The target is a bacterial fluoroacetyl-CoA thioesterase: MEFNVREGMTAAMEIYVTENDTAIKLGSGNLRVLATPAMIALMENTSKSSVDLHLPFGYTTVGIDLNIKHIKASTVGMKIRCEAHLIKVEDKKLFFKVQAWDETGKIGEGNHTRYIVNSEEFMKKIQL

The starting binder is an antibody Fv: VH: QVQLQESGPGLVKPSQTLSLTCSFSGFSLSTSDQIFGWIRQPSGKGLEWLAYIYPYIYPLYNPSLKSRLTISKDTSKNQVSLKITSVTAADTAVYFCARLQKGEILYWGQGTLVTVSS VL: DIQMTQSTSSLSASVGDRVTITCRASQRINKALAWYQQKPGKAVKLLIYYADKLLSGVPSRFSGSGSGTDYTLTISSLQQEDFATYFCQQTLDLPRTFGQGTKLEIK

Predicted starting complex, target first:
């Protein structure tokens, strides 16, 4: 099956940091700031969403690699903007550049790789 | 069973704002990772895509109407809404809400007619 | 924008006939095409995605084919319930665009 995902596909999203997004709540740290894994989940979701409309029924992407820097802390209530850009396609491998900002500037950036899978076949292989 | 039901005003006067609501049963917006949207069909004409709304990323709008459209969702009410400002007779159509499965529209509502008339 | 053209607006056929409905894109769409069935007073139904993939629960008499810019929906043996309007939609790019529809009428 040939997939119609192309370099240059992009998405952006925006959230406000909640108590449930904090390092102390997620267990990734002791401070009431946006957790690194919460920022990364935002980056993954933005990346996944940038290609979803271009996948056929029954297909999705799964994350297989992350190389992310979390540059600056953000407090509860701050607005976070995230962008994902599909920069390379190698068969089923999708390479994204991801970036995030809060109201004061860039808070994180890096690379993320996702892989196109058939949802039903993927789940069948891991069942048991 | 997944069901989508449009609700709209029926009649709207020119220059006013048209407001539409889609109510869902058979699933919850709060747990859905699905794309929702609005499509319209003027009488005797083809279908026209208006907007899609995602769980997380910014909504997408048809560029030809973008300045007049606002799509939103209310997870507590299990509803997706569309507003069209400054309506004219050209906005008279049957309006459908939609739920996508990836790039295709898997579920459609039955449609609601909106007439723009004085 | 990618324009979708269904050159035939209306088609008459009898139960049991083989019917072919065509759809043309203004540019290559790499099989990123869906077919829908619309009946008065009923929700629109998805039939075919990715040009030739049949949605689960759609009768096997429906099939899709095509590539590049030219696509077809075929009903191999027309049934009474198949009288409806059929639309194609390109799923390659935004804005999503639809063909004007082909109304299939009983003769």
């Amino acid at each position: 099956m040939e997939f119609n995902v192309r370099e240059g596909m992009t998405a952006a999203m925006e959230i406000y940091v909640t108590e449930n997004d904090t390092a102390i709540k997620l267990g990734s740290g002791n401070l009431r700031v946006l957790a690194t894994p919460a920022m990364i989940a935002l980056m993954e979701n933005t990346s996944k969403s940038s290609v979803d409309l271009h996948l056929p029924f029954g297909y999705t992407t799964v994350g297989i690699d992350l190389n992310i820097k979390h540059i600056k802390a953000s407090t509860v209530g701050m607005k976070i903007r995230c962008e994902a850009h599909l920069i390379k396609v190698e068969d089923k491998k999708l390479f994204f550049k991801v970036q995030a900002w809060d109201e004061t500037g860039k808070i994180g950036e890096g690379n993320h790789t996702r892989y196109i899978v058939n949802s039903e076949e993927f789940m069948k292989k891991i069942q048991l | 069973q997944v069901q989508l039901q449009e609700s709209g005003p029926g009649l709207v006067k020119p220059s006013q704002t048209l407001s539409l609501t889609c109510s869902f049963s058979g699933f919850s917006l709060s747990t859905s990772d699905q794309i929702f949207g609005w499509i319209r069909q003027p009488s005797g004409k083809g279908l026209e895509w208006l907007a899609y709304i995602y769980p997380y990323i910014y909504p997408l709008y048809n560029p030809s109407l973008k300045s007049r459209l606002t799509i939103s969702k209310d997870t507590s009410k299990n509803q997706v809404s569309l507003k069209i400002t400054s309506v004219t007779a050209a906005d008279t159509a049957v309006y459908f809400c939609a739920r996508l499965q990836k790039g295709e529209i898997l579920y459609w509502g039955q449609g609601t007619l909106v007439t723009v008339s004085s | 924008d990618i324009q979708m053209t269904q050159s035939t607006s209306s088609l008459s056929a009898s139960v049991g006939d083989r019917v072919t409905i065509t759809c043309r894109a203004s540019q290559r769409i790499n099989k990123a095409l869906a077919w829908y069935q619309q009946k008065p007073g009923k929700a629109v139904k998805l039939l075919i995605y990715y040009a030739d993939k049949l949605l689960s629960g759609v009768p096997s008499r429906f099939s899709g084919s095509g590539s590049g810019t030219d696509y077809t929906l075929t009903i191999s043996s027309l049934q009474q319930e198949d009288f409806a309007t059929y639309f194609c939609q390109q799923t390659l790019d935004l804005p999503r665009t639809f063909g004007q529809g082909t109304k299939l009428e009983i003769k």

Binder residues are marked HC (heavy chain) or LC (light chain), and unmarked residues belong to the target. Numbering runs sequentially along each chain.

The site spans a strand (A11 to E14), a helix (N45 to S49), the stretch from D52 to T60, and the target's N-terminal loop. CDR-H2 covers the strand and helix, CDR-H3 follows D52 to T60, and the light chain meets the N-terminal loop. Both chains touch L53 and F57. All structures and binding effects described here, however plausible, are computed predictions rather than measurements. Each round modifies the reference, the best design so far, and is compared with it.

## Round 1: HC Q101F and LC L92H

With HC Q101F and LC L92H, predicted binding is much weaker. In the reference, HC Q101 in CDR-H3 rests against F57, and LC L92 in CDR-L3 against N4. The variant cannot be placed reliably on the target, so contacts cannot show which substitution is responsible. Neither is kept.

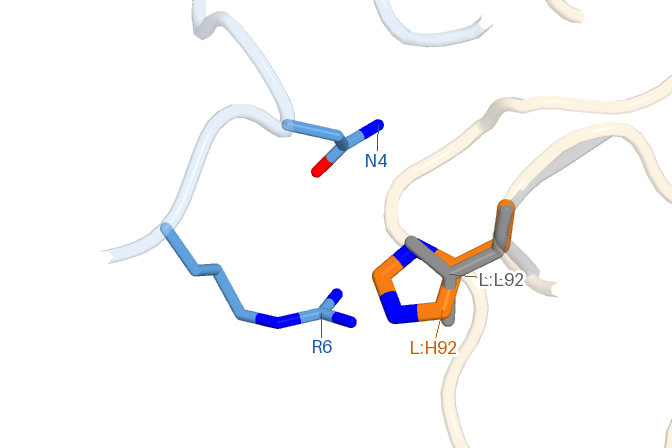
LC L92H near N4 and R6, with the variant overlaid on the reference pose (old side chain gray, new orange, target blue). The close-ups each come from a single predicted structure, whose polar contacts are dashed; only those that persist from model to model count as bonds in the text.

## Round 2: LC L92Y

LC L92Y comes out ahead in the prediction. Leucine touches only N4, whereas tyrosine also lies against R6, and its backbone hydrogen-bonds to R6 and H54. This broader hold probably outweighs the loss of contact between HC K102 and P56. The variant becomes the reference.

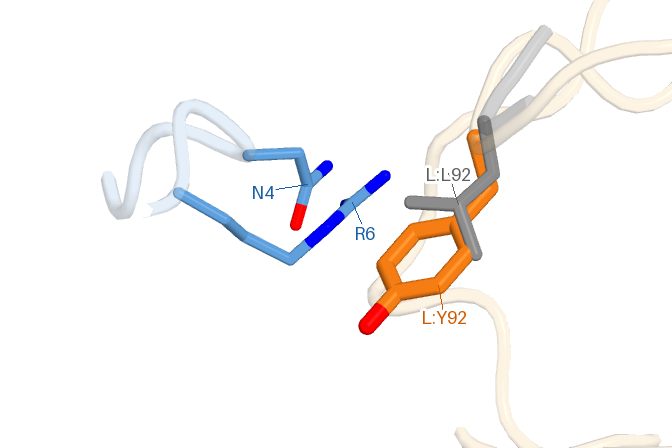
LC L92Y beside N4 and R6.

## Round 3: HC I57D

HC I57D has a strongly negative predicted effect. This CDR-H2 isoleucine nestles between strand and helix, against A11, A12, M13, T46 and S49. Aspartate yields no dependable pose, plausibly because burying a charge in this largely nonpolar patch is costly. Isoleucine stays.

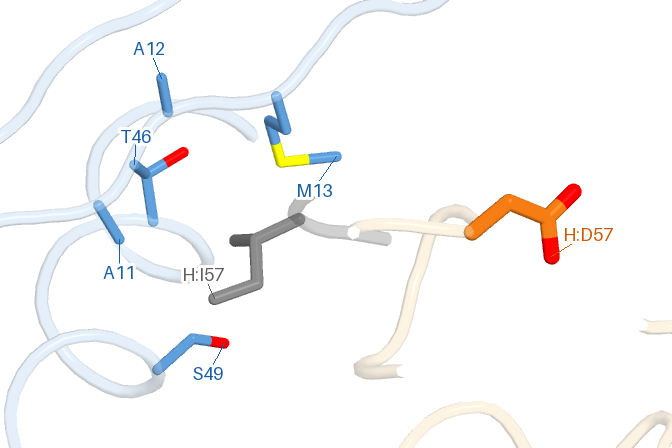
HC I57D overlaid on the reference pose, among A11, A12, M13, T46 and S49.

## Round 4: HC Y56F and HC L60A

Pairing HC Y56F with HC L60A, both in CDR-H2, makes predicted affinity far lower. In the reference, HC Y56 lies against M13 and N45, while HC L60 only grazes L53. The variant has no trustworthy pose. The missing hydroxyl could matter, or the leucine could support the loop's shape, but the pair cannot separate these possibilities. Both are dropped.

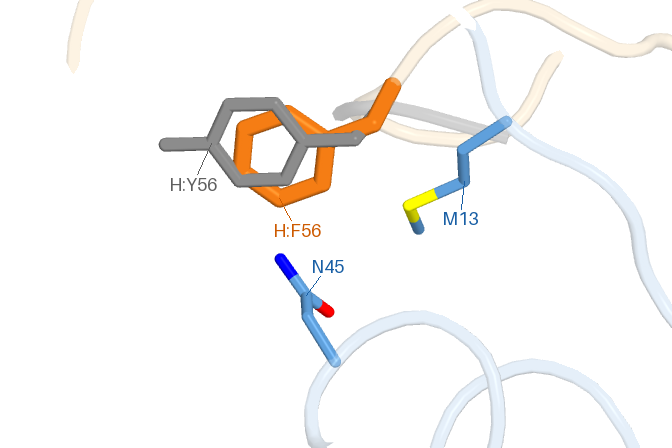
HC Y56F beside M13 and N45.

## Round 5: HC Y56R

HC Y56R leaves predicted binding about the same. Arginine keeps the contact with M13 but loses the one with N45. Its long aliphatic stem may stand in for the ring against methionine, suggesting that aromaticity is dispensable here. The reference is unchanged.

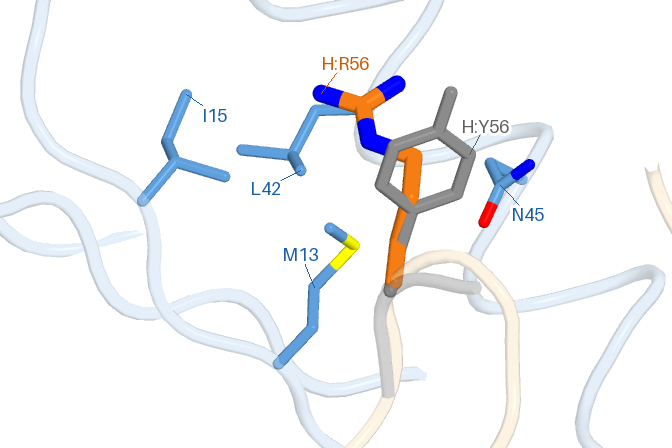
HC Y56R with M13, I15, L42 and N45.

## Round 6: HC G103A

The modelled interface improves with HC G103A. This CDR-H3 position retains its main-chain hydrogen bond with the backbone of L55, and neighboring HC K102 gains a bond to the backbone of Y59. Alanine is less flexible than glycine and may steady the loop in a suitable shape. It is carried forward.

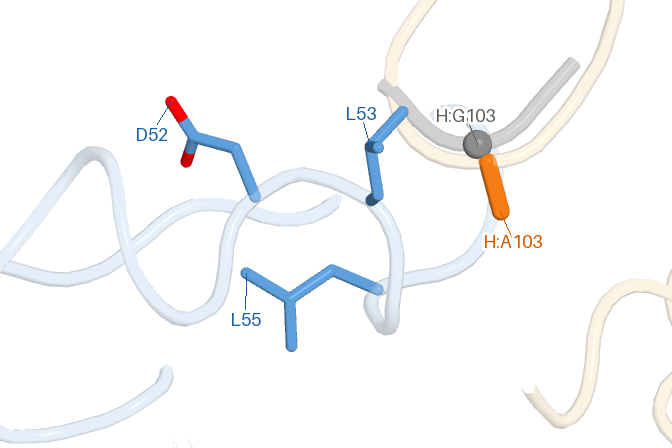
HC G103A near D52, L53 and L55.

## Round 7: HC Y58F

Predicted affinity is essentially unchanged by HC Y58F. Removing this CDR-H2 hydroxyl removes hydrogen bonds to E14 and R81, and LC N30 also loses its backbone bond to N4. Phenylalanine preserves the backbone pairing with A12, still touches A12 and E14, and adds M13. The extra packing may offset the polar losses. The reference keeps tyrosine.

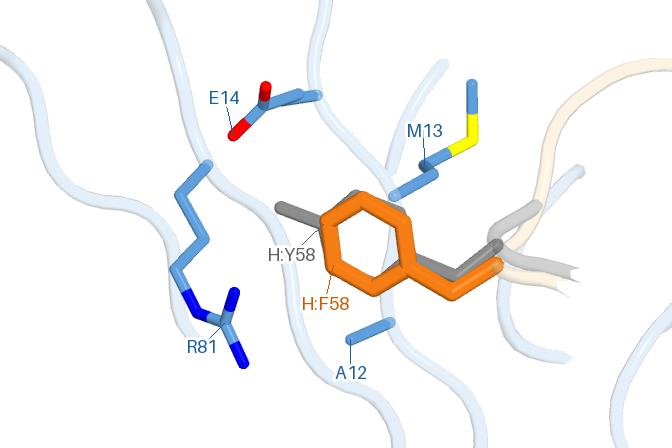
HC Y58F with A12, M13, E14 and R81.

## Round 8: LC Y49F and LC R96F

LC Y49F with LC R96F comes out far behind in the prediction. Framework position LC 49 touches F57 with either ring. In CDR-L3, LC R96 donates a hydrogen bond to the backbone of L53, while phenylalanine can only lean against that residue. Elsewhere, HC Y56 loses N45, and HC I57 loses A11 and T46. The lost hydrogen bond is a plausible cause, but neither substitution is isolated. Both are discarded.

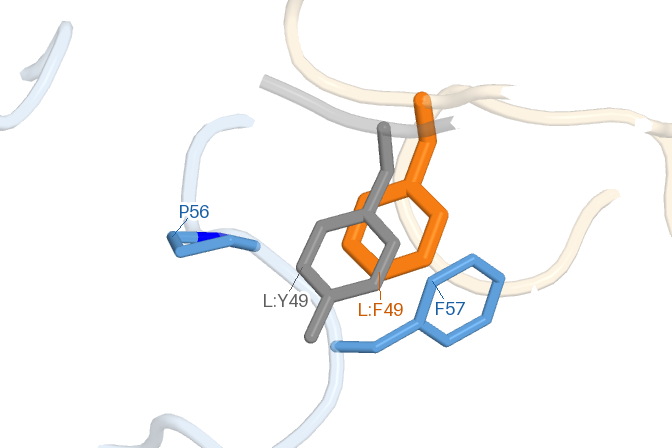
LC Y49F beside P56 and F57.

## Round 9: HC Y56R and HC Y58F

When HC Y56R and HC Y58F are combined, predicted binding is stronger. Arginine now reaches both M13 and N45, as tyrosine does, while phenylalanine again trades the bonds to E14 and R81 for contact with M13. Each is neutral alone, although arginine's solo test precedes HC G103A. They may fit together better around M13, but the contacts do not fully explain the gain. Both enter the reference.

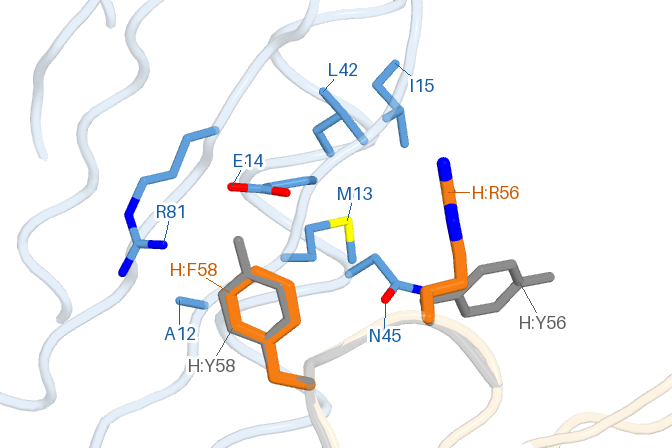
HC Y56R and HC Y58F with A12, M13, E14, N45 and R81.

## Round 10: HC K102Y

With HC K102Y, the modelled interface deteriorates sharply. This CDR-H3 lysine forms a salt bridge with D52, touches L55, and hydrogen-bonds to T60 and the backbone of Y59. Tyrosine merely rests against Y59. Any relief of repulsion from nearby K48 seems small beside the loss of that polar network. Lysine stays.

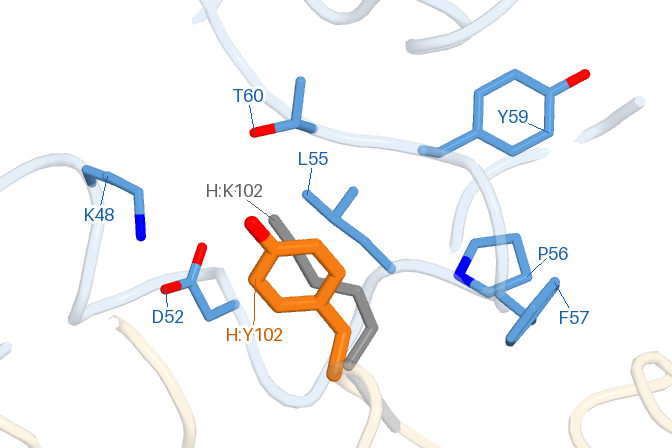
HC K102Y among K48, D52, L55, Y59 and T60.

## Round 11: HC I57M

HC I57M gives much lower predicted affinity. Methionine keeps A11 and M13 but loses A12, T46 and S49. HC K102 also loses its bond to Y59, while LC K53 picks up M1. Hydrophobicity alone appears insufficient: a long, flexible side chain probably fits between strand and helix less well than a compact, branched one. The reference stands.

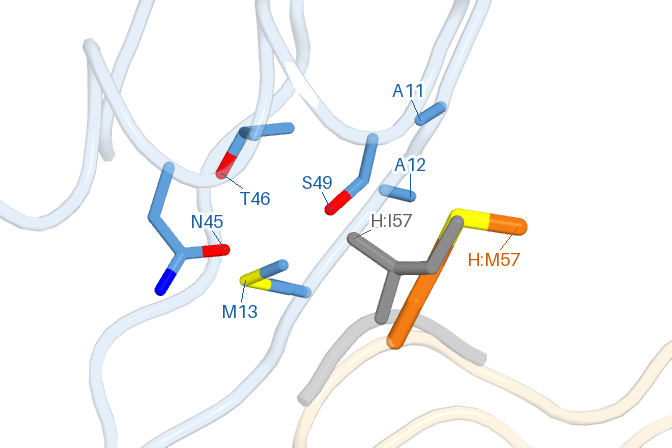
HC I57M with A11, A12, M13, T46 and S49.

## Round 12: HC Y54F and HC I57V

For HC Y54F together with HC I57V, the predicted effect is positive. Either ring at HC 54 in CDR-H2 lies against L53, and valine reaches the same strand and helix residues as isoleucine. The unchanged contacts leave the gain unexplained. Slightly smaller side chains may settle more comfortably, though neither can be credited alone. Both are carried forward.

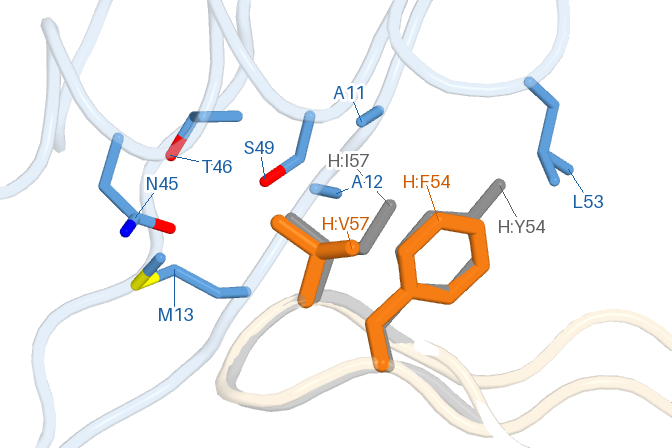
HC Y54F and HC I57V with A11, A12, M13, T46, S49 and L53.

## Round 13: HC F54R and HC K102N

HC F54R plus HC K102N makes predicted binding far weaker. Arginine leaves L53 to touch S49 and bond to its backbone. Asparagine touches L55 and P56 and bonds to the backbones of P56 and Y59, but lacks lysine's links to D52 and T60.

CDR-H2 also seems to shift: HC V57 loses A11, A12 and T46, while HC R56 gains E14 and I15, and HC F58 gains R81. These new contacts apparently cannot replace the salt bridge and nonpolar packing. Either substitution could be responsible, and neither is kept.

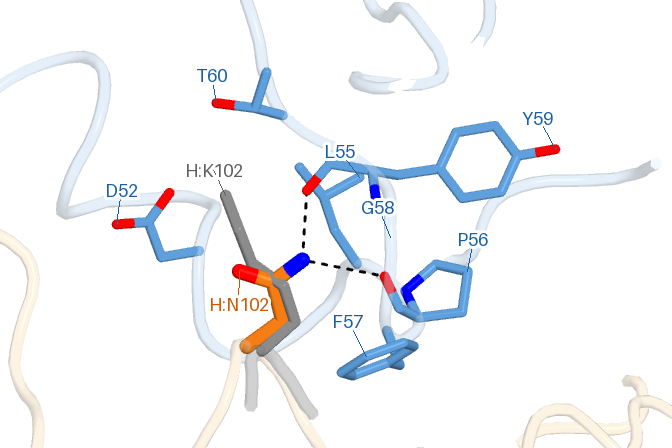
HC K102N near D52, L55, P56, Y59 and T60.

## Round 14: HC V57D

HC V57D falls far behind in the prediction. Valine bridges strand and helix, whereas aspartate makes no lasting contact with the target. HC F58 loses its backbone pairing with A12 and its contact with E14, while HC F54 gains M13 and S49. As in round 3, the patch seems to disfavor a carboxylate. Valine stays.

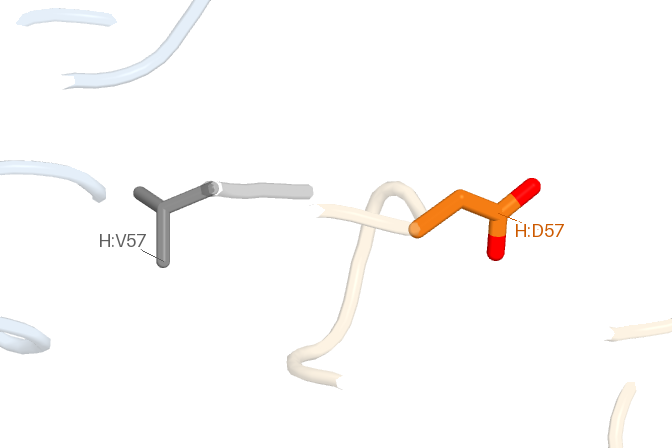
HC V57D with the reference binder overlaid on the new pose, where no target residue is close enough to draw.

## The resulting design

The best design overall comes from round 12: VH: QVQLQESGPGLVKPSQTLSLTCSFSGFSLSTSDQIFGWIRQPSGKGLEWLAYIFPRVFPLYNPSLKSRLTISKDTSKNQVSLKITSVTAADTAVYFCARLQKAEILYWGQGTLVTVSS VL: DIQMTQSTSSLSASVGDRVTITCRASQRINKALAWYQQKPGKAVKLLIYYADKLLSGVPSRFSGSGSGTDYTLTISSLQQEDFATYFCQQTYDLPRTFGQGTKLEIK

It carries HC Y54F, HC Y56R, HC I57V, HC Y58F, HC G103A and LC L92Y. Its predicted binding is far stronger than that of the start, and its interface is modelled with confidence.

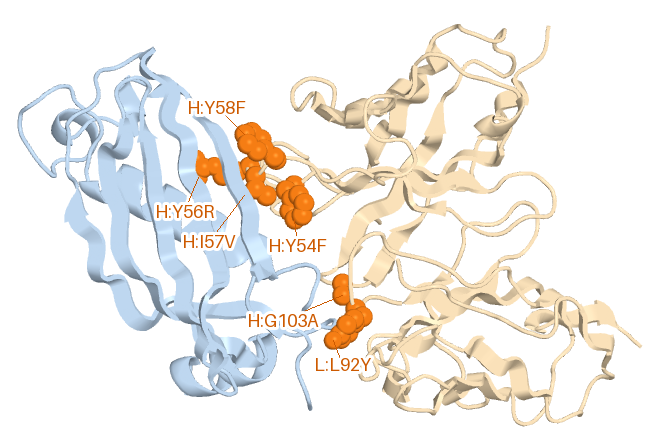
The final complex, with the target pale blue, the binder pale orange, and side chains that differ from the start as orange spheres.

## What the predictions favor

Between strand and helix, the predictions favor a compact, branched, nonpolar residue at HC 57, either valine or isoleucine. Beside it they favor HC R56 and HC F58 together around M13, with backbone pairing to A12 intact, and a ring at HC 54 against L53.

In CDR-H3, they favor lysine at HC 102 for D52, Y59 and T60, and alanine over glycine at HC 103. On the light chain, tyrosine is preferred at LC 92 against N4 and R6. The best design also retains HC Q101 and LC Y49 against F57, and LC R96 bonded to the backbone of L53, although these are varied only in pairs.

The clearest things to avoid are aspartate or methionine at HC 57 and tyrosine at HC 102. More broadly, the predictions disfavor changes that give up the D52 salt bridge or loosen CDR-H2 from the strand and helix, even when new contacts appear elsewhere.